The target is a putative pterin-4-alpha-carbinolamine dehydratase from Actinomycetes.

Target sequence: MAELLSETEISEALNKLPYWQRAGDALERTAELADFPQAIAVVNRVAEIAEGVNHHPDMDIRWRTVTFRCSTHSAGGITAKDVSLAEQIDSTIDAL

Starting antibody Fv, numbered sequentially along each chain: VH: QVQLQESGPGLVKPSQTLSLTCSFSGFSLSAEFIAIGWIRQPSGKGLEWLAHILLGDGKFYNPSLKSRLTISKDTSKNQVSLKITSVTAADTAVYFCAHLNLATYGFDYWGQGTLVTVSS VL: DIQMTQSTSSLSASVGDRVTITCRASQSIYGFLNWYQQKPGKAVKLLIYYTSKLQSGVPSRFSGSGSGTDYTLTISSLQQEDFATYFCQQGLQLPITFGQGTKLEIK

Structure prediction before any mutation:
């Protein structure tokens, strides 16, 4: 089972994730895509990644704006899995 | 230094199962985020995606062939395998394995390919 | 399924020529378009991803453009080593599909 990151570890992770912020027990990023089909394509790629690693973000889709929220519910906070998923979400968006 | 290499039987008789193995190395990503796919090319023809697998665990198949395909992994050996059942002459092709970038669905590193001929 | 069409199956050109290869998708693919080069007996090589982004190690004479359903690959000054078959491929959705290829030959 993944362990909760310390406050220091979360701070260090966020220094490397400039588009992400801490929102309570989660890492959060809001991204505006070029249009709705691009937003849906990003959601679908993130879904493929998440299913492949069995670790899933919350995703809120508002037209072409998607908010990603990464948390480990079984641990009650932020784990290394959440940081890794955030990095992959960034890679997906950066490729576009 | 990313490297992929296909291994296959060369010749397979009709109605048998074709088995292929892809050995790979040199990725800097965590293994669970590596995606490996199979693409084939019949002689003088275009490229056809067959399947891909995430080493974490997702499996995805071309629906036109899905009942005949099985993709699997052996992460301890850095190998991905593909089986195609009930082969016919239409399955004669060069078979490639390649790394799939999930963001773009681009195949950014390919093996050299292995020819498989289905013949009596 | 998204069909990818390269209407020209073969092109003849000379070293130094500017060459354009076209690709059309059966529906909008929103820039999810990749280009590949294949030489006989060689592994396939990714050239361009997401319409216009150059893969590492690919010479700057290669460029890509397009939107919607219509995409192009351009070689600004053809070199001897560029004679090959070029494939487009949509990366929007599964099943992943490729164009039939355009063979670029010495004139």
């Amino acid at each position: 089972m993944a362990e909760l990151l310390s406050e220091t570890e979360i701070s260090e992770a966020l220094n490397k994730l400039p588009y992400w912020q801490r929102a309570g027990d989660a890492l959060e990023r809001t991204a505006e895509l070029a249009d709705f089909p691009q937003a849906i394509a990003v959601v679908n790629r993130v879904a493929e990644i998440a299913e492949g690693v069995n670790h899933h973000p919350d995703m809120d889709i508002r037209w072409r704006t998607v908010t990603f929220r990464c948390s480990t519910h079984s641990a009650g906070g932020i784990t290394a899995k959440d940081v890794s998923l955030a990095e992959q979400i960034d890679s997906t968006i950066d490729a576009l | 230094q990313v490297q992929l290499q296909e291994s296959g039987p060369g010749l397979v008789k009709p109605s048998q199962t074709l088995s292929l193995t892809c050995s790979f190395s040199g990725f800097s990503l965590s293994a669970e985020f590596i995606a490996i796919g199979w693409i084939r090319q019949p002689s003088g023809k275009g490229l056809e995606w067959l399947a891909h697998i995430l080493l974490g665990d997702g499996k995805f198949y071309n629906p036109s062939l899905k009942s005949r395909l099985t993709i699997s992994k052996d992460t301890s050996k850095n190998q991905v395998s593909l089986k195609i059942t009930s082969v016919t002459a239409a399955d004669t092709a060069v078979y490639f394995c390649a790394h799939l970038n999930l963001a773009t669905y681009g195949f950014d590193y390919w093996g050299q390919g292995t020819l498989v001929t289905v013949s009596s | 399924d998204i069909q990818m069409t390269q209407s020209t199956s073969s092109l003849s050109a000379s070293v130094g020529d500017r060459v354009t290869i076209t690709c059309r998708a059966s529906q909008s693919i929103y820039g999810f378009l990749n280009w590949y080069q294949q030489k006989p007996g060689k592994a396939v090589k990714l050239l361009i991803y997401y319409t216009s982004k150059l893969q590492s190690g690919v010479p700057s004479r290669f460029s890509g453009s397009g939107s919607g359903t219509d995409y192009t690959l351009t070689i600004s000054s053809l070199q001897q080593e560029d004679f090959a078959t070029y494939f487009c491929q949509q990366g929007l959705q599964l099943p992943i599909t490729f164009g039939q290829g355009t063979k670029l030959e010495i004139k």

All structures here are computed rather than measured, so read every effect on binding as a prediction.

## Round 1: VL Y50W/K53R

For the VL Y50W/K53R variant, predicted affinity declines sharply. In the starting design, our first baseline, VL Tyr50 hydrogen-bonds to target Gln38 and rests against target Leu96, whose backbone bonds to VL Lys53. The variant cannot be placed reliably on the target, so its contacts are unknown. The larger side chains may crowd this part of CDR-L2, and neither is kept.

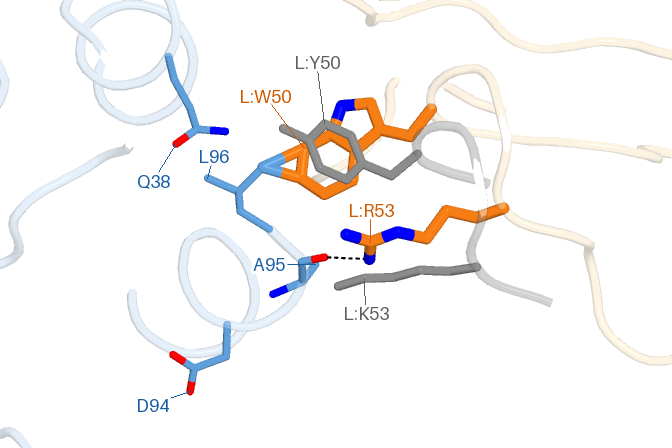
VL Y50W/K53R near target Gln38 and Leu96, with old side chains in gray, new ones in orange and target residues in blue. Dashes in these pictures mark polar contacts in a single prediction; a bond that most other predictions lack is treated as absent in the text.

## Round 2: VH A103L and VL Y50W

The variant with VH A103L and VL Y50W is predicted to bind far worse. VH Ala103 in CDR-H3 touches target Thr92 and bonds through its backbone to target Arg45, a close approach that may leave little room for leucine. Again, no dependable model of the complex emerges. VL Trp50 is a suspect in both rounds, though neither isolates it. The baseline stands.

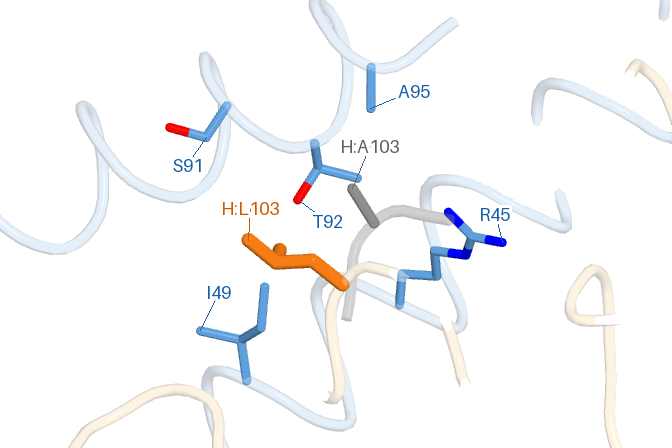
VH A103L beside target Arg45, Ser91 and Thr92.

## Round 3: VH L29R/L54F

Once VH L29R/L54F is introduced, the antibody becomes a much tighter binder in the model. VH Leu29 has no stable target contact, whereas arginine there hydrogen-bonds to target Gln88. In CDR-H2, VH Leu54 lies against charged target Glu48, while phenylalanine covers target Ile49, Gly52 and Val53. Glycine's lack of a side chain plausibly lets the flat ring settle onto this nonpolar helical patch.

VH Gly58 also gains a backbone-to-backbone hydrogen bond with target Gly52, while VH His52 and Leu102 lose their bonds to target Glu48 and Arg45, respectively. The mutations enter the baseline together, with their separate contributions unknown.

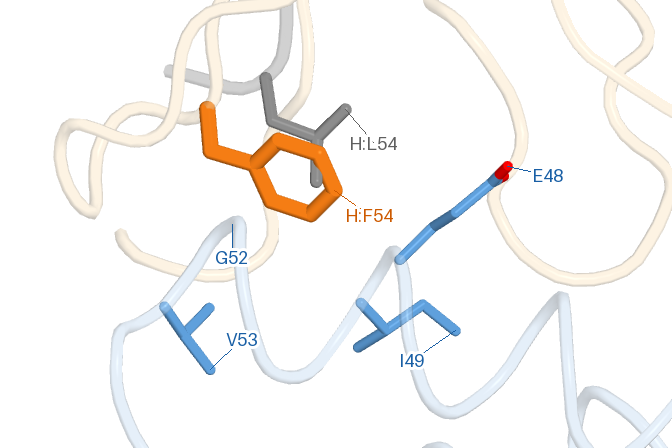
VH L54F with target Glu48, Ile49, Gly52 and Val53.

## Round 4: VH F33Y/G56E

VH F33Y/G56E is expected to strengthen the complex. In CDR-H1, VH Tyr33 keeps the phenylalanine's contacts with target Ile49, Val53, Ser84, Leu85 and Gln88. VH Gly56 only grazes target Gly52 and Val53, but glutamate packs against that valine, perhaps through its methylene groups. Either mutation could account for the gain, and both are carried forward.

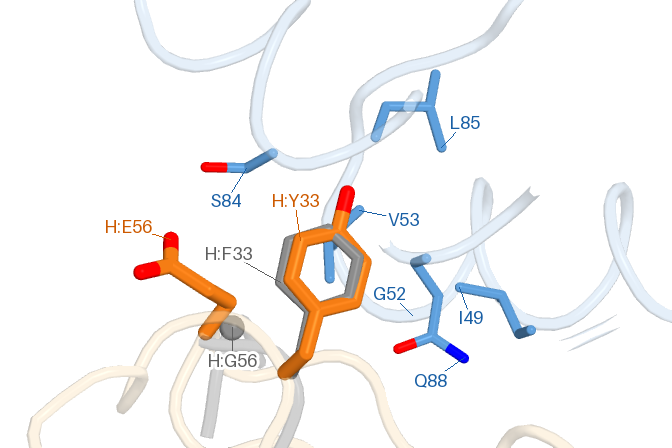
VH F33Y/G56E among target Ile49, Val53, Ser84, Leu85 and Gln88.

## Round 5: VH G58R/F60V

For the VH G58R/F60V variant, computed affinity falls steeply. In the baseline, VH Gly58 bonds to the backbone of target Gly52, and VH Phe60 covers target Glu51 and Gly52. The variant's binding position is too uncertain to interpret. Arginine may disfavor a loop shape that glycine allows, and valine offers less surface than a ring. Both are dropped.

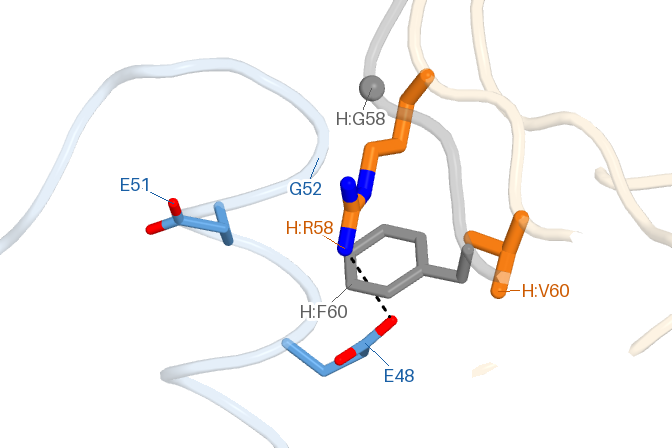
VH G58R/F60V near target Glu48, Glu51 and Gly52.

## Round 6: VH F54V and VL Y50F

The variant with VH F54V and VL Y50F binds much more weakly, according to the prediction. VH Val54 touches target Gly52 but no longer reaches target Ile49 or Val53, and VH Tyr33 also loses target Ile49. Lacking a hydroxyl, VL Phe50 gives up the bond to target Gln38 and shifts from target Leu96 to Ala95. Losses on either chain could be responsible, and the baseline is unchanged.

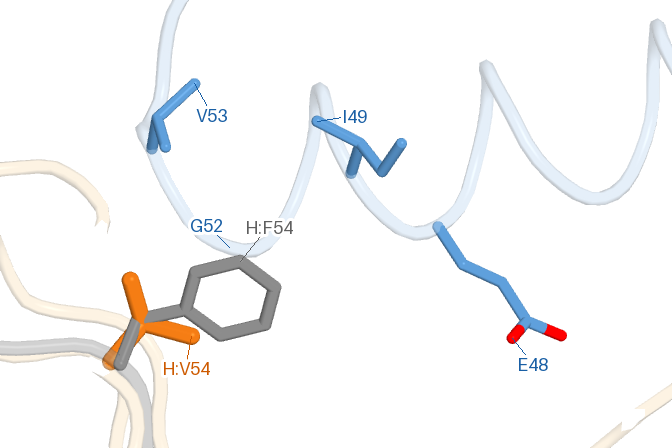
VH F54V with target Ile49, Gly52 and Val53.

## Round 7: VL Y50K

With VL Y50K alone, the antibody becomes a weaker binder in the model. Lysine still lies against target Leu96 but makes no bond to target Gln38. VL Phe32 loses target Ala41, and VL Lys53 loses bonds to the backbone of target Asp94 and Ala95. New hydrogen bonds elsewhere apparently fail to compensate. Tyrosine stays, and its pairing of a ring with a hydroxyl may be what suits this site.

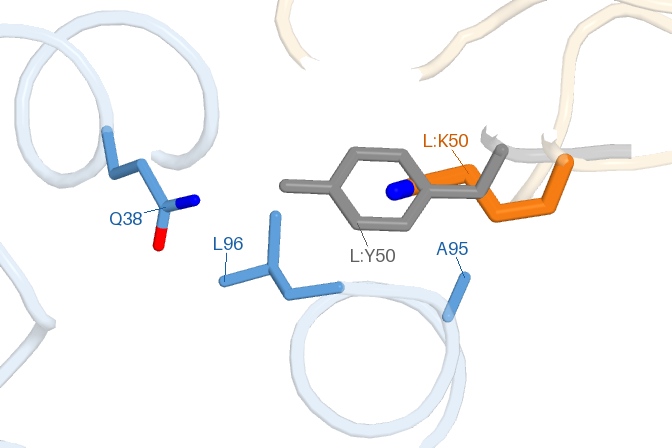
VL Y50K beside target Gln38, Ala95 and Leu96.

## Round 8: VL G91S

VL G91S is expected to stabilize the complex. Glycine and serine at this CDR-L3 position both bond to target Arg45 through the backbone. Elsewhere, VH Tyr105 trades its contacts with target Glu48 for packing on target Ile49, and VL Lys53 loses its bond to target Ala95. The contacts offer no clear explanation, although serine may make the loop less flexible. The mutation joins the baseline.

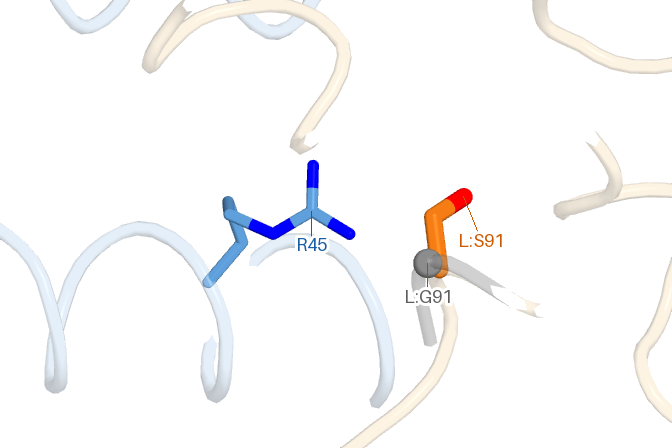
VL G91S next to target Arg45.

## Round 9: VH G58H/A103T

For the VH G58H/A103T variant, predicted affinity drops greatly. VH His58 touches target Asn54 but lacks glycine's bond to target Gly52. At VH 103, the backbone bond switches from target Arg45 to Gln88, and contact with target Ser91 disappears. VH Tyr33 and Phe54 both lose target Ile49, suggesting that the antibody has shifted on the helices. The pair is set aside.

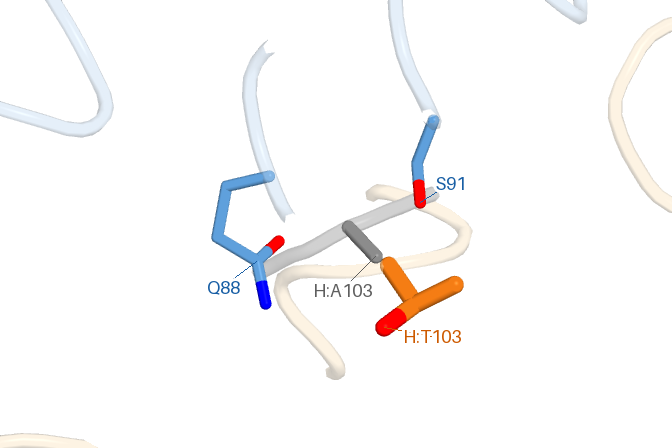
VH A103T near target Gln88 and Ser91, with the old binder superimposed on the new pose.

## Round 10: VH F60N/A103T

The VH F60N/A103T variant is predicted to bind less well. This time VH Thr103 keeps alanine's contacts and adds hydrogen bonds to target Gln88 and Ser91. However, VH Asn60 merely brushes target Glu48, whereas phenylalanine covers target Glu51 and Gly52. The lost ring may outweigh the added bonds, though threonine could carry its own cost. Neither mutation is retained.

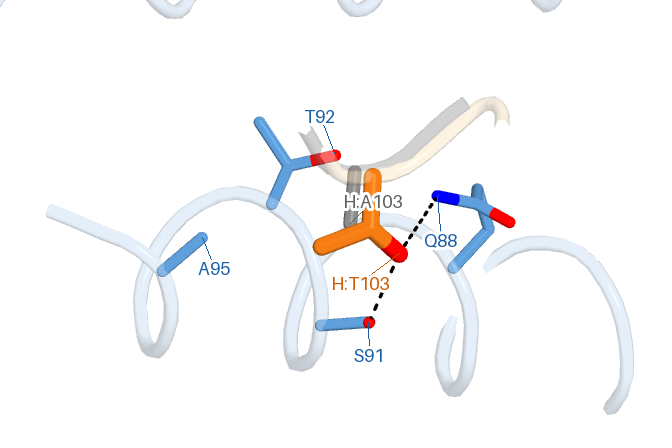
VH A103T with target Gln88, Ser91, Thr92 and Ala95.

## Round 11: VL F32D/L94Y

Once VL F32D/L94Y is introduced, modeled binding becomes far weaker. In CDR-L1, VL Phe32 sits against target Ala41 and Leu96, and aspartate exchanges that packing for a salt bridge to target Arg45. VL Tyr94 contacts target Glu48 as leucine does, while VL Tyr50 loses its bond to target Gln38. Stripping water from charged groups is costly, so the salt bridge may be a poor substitute for nonpolar contact. The baseline holds.

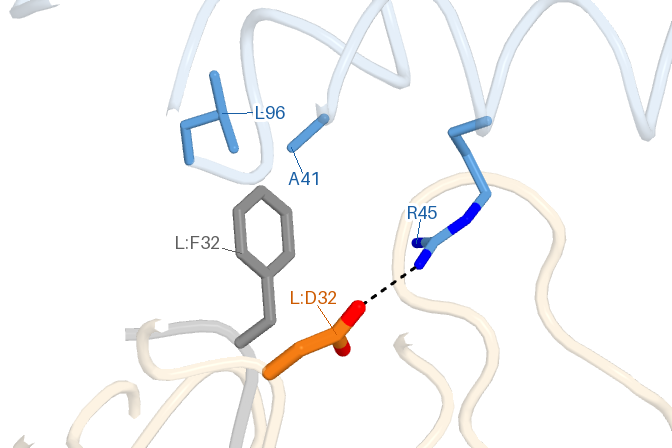
VL F32D among target Ala41, Arg45 and Leu96.

## Round 12: VH F54Q and VL F32W

Together, VH F54Q and VL F32W are expected to weaken the complex severely. Both baseline phenylalanines meet nonpolar surfaces. Glutamine may be too polar for target Ile49 and Val53, and tryptophan too large beside target Ala41 and Leu96. No trustworthy structure is available to check either idea, and both phenylalanines remain.

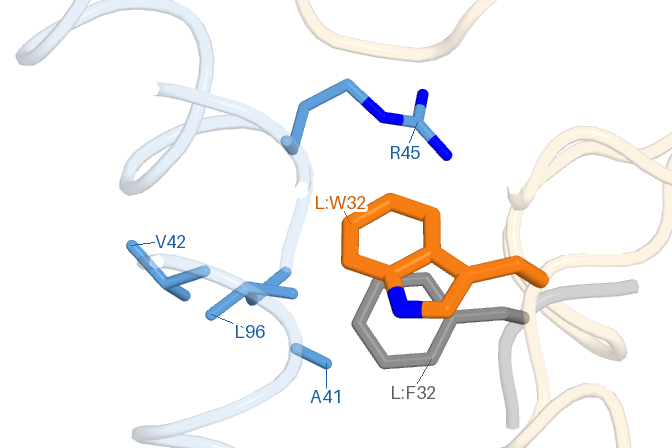
VL F32W near target Ala41, Val42, Arg45 and Leu96.

## Round 13: VH F54W

For the VH F54W variant, computed affinity declines by a wide margin. Tryptophan retains target Ile49, Gly52 and Val53, and adds packing and a hydrogen bond with target Glu48. Yet VH Gly58 loses its bond to target Gly52, and VH Phe60 moves from target Glu51 and Gly52 to Glu48. The larger ring seems to dislodge the rest of CDR-H2, which shows why a mutation's neighbors deserve a look. VH Phe54 stays.

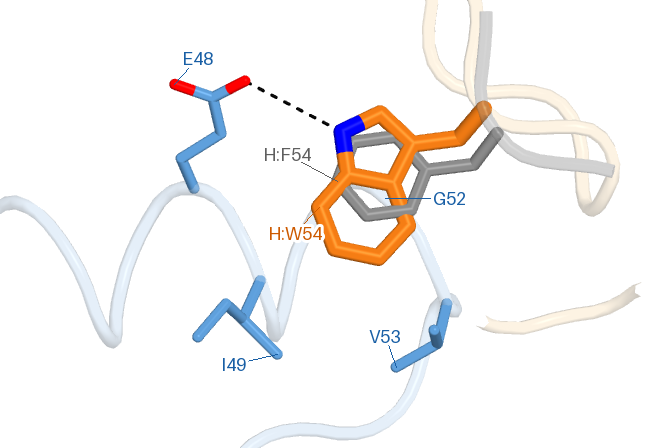
VH F54W with target Glu48, Ile49, Gly52 and Val53.

## Round 14: VH F54L/F60Y

The VH F54L/F60Y variant is predicted to bind much worse. Leucine, the starting residue at VH 54, touches target Glu48 and Gly52 but misses target Ile49 and Val53. VH Tyr60 leaves target Glu51 and Gly52 for Glu48, and VH Tyr105 swaps target Ile49 for a bond to that same glutamate. Uncovering the nonpolar patch is a plausible cause, and the baseline is kept.

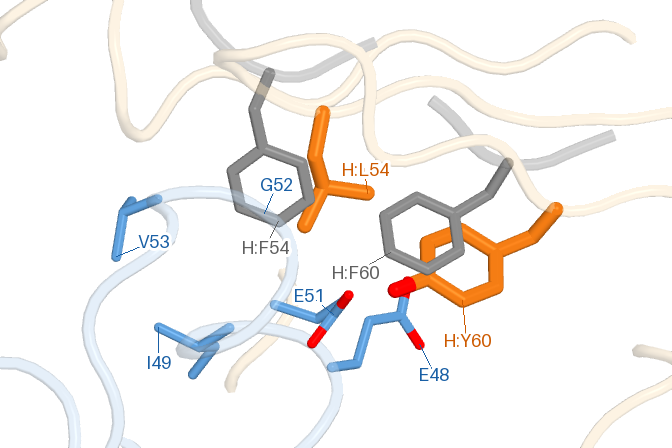
VH F54L/F60Y beside target Glu48, Ile49, Glu51, Gly52 and Val53.

## Round 15: VH Y105Q and VL Y30I

With VH Y105Q and VL Y30I, the modeled antibody becomes neither appreciably tighter nor weaker. VH Gln105 keeps tyrosine's contact with target Arg45, loses target Ile49 and hydrogen-bonds to target Glu48. VL Ile30 meets target Pro37 as tyrosine does, and VH Leu102 picks up target Gln88. The mutations may each be tolerated or may offset one another. Neither is adopted.

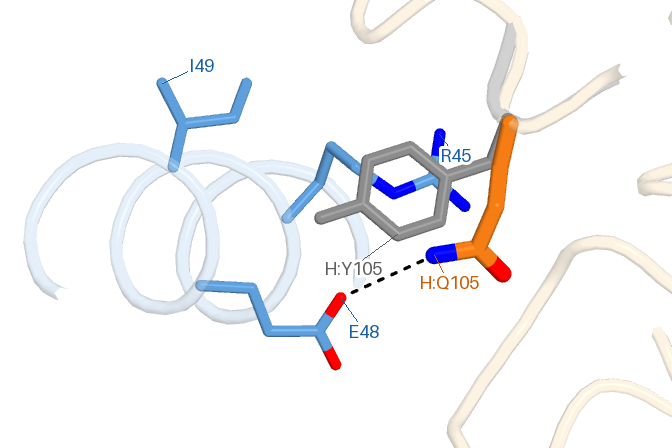
VH Y105Q near target Arg45, Glu48 and Ile49.

## The resulting design

The best design overall is the round 8 baseline, carrying VH L29R/F33Y/L54F/G56E and VL G91S. It is predicted to bind far better than the start, and its interface is modeled with confidence, although VH Arg29 no longer shows its bond to target Gln88.

Final sequence: VH: QVQLQESGPGLVKPSQTLSLTCSFSGFSRSAEYIAIGWIRQPSGKGLEWLAHIFLEDGKFYNPSLKSRLTISKDTSKNQVSLKITSVTAADTAVYFCAHLNLATYGFDYWGQGTLVTVSS VL: DIQMTQSTSSLSASVGDRVTITCRASQSIYGFLNWYQQKPGKAVKLLIYYTSKLQSGVPSRFSGSGSGTDYTLTISSLQQEDFATYFCQQSLQLPITFGQGTKLEIK

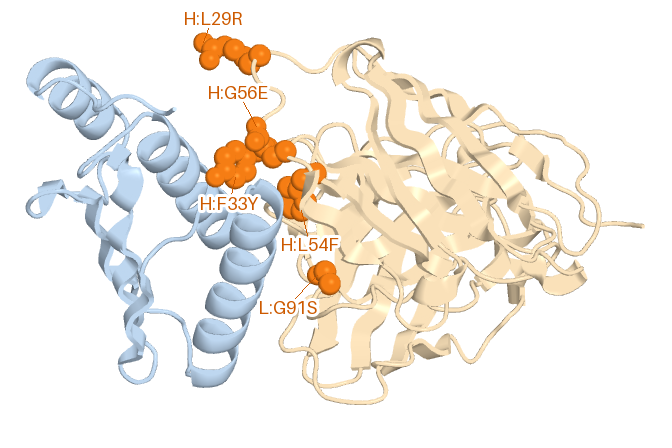
The whole final complex, with the target in pale blue, the binder in pale orange and side chains that differ from the start as orange spheres.

## What this target wants

The predictions favor aromatic cover for the helical patch at target Ile49, Gly52 and Val53, supplied by VH Tyr33, Phe54 and Phe60, with VH Glu56 alongside. Fit appears strict at VH 54, where every variant with a smaller, more polar or larger residue fares worse. Glycine at VH 58 and alanine at VH 103 support close backbone bonds, though their replacements appear only in paired mutations.

On VL, the models prefer Phe32 against target Ala41 and Leu96, Tyr50 spanning target Gln38 and Leu96, and a serine at position 91 whose backbone holds target Arg45. VH 105 and VL 30 look more permissive.

By these predictions, avoid enlarging rings that already fit or trading nonpolar packing for polar contacts. In particular, no round that adds a hydrogen bond to target Glu48 improves predicted binding.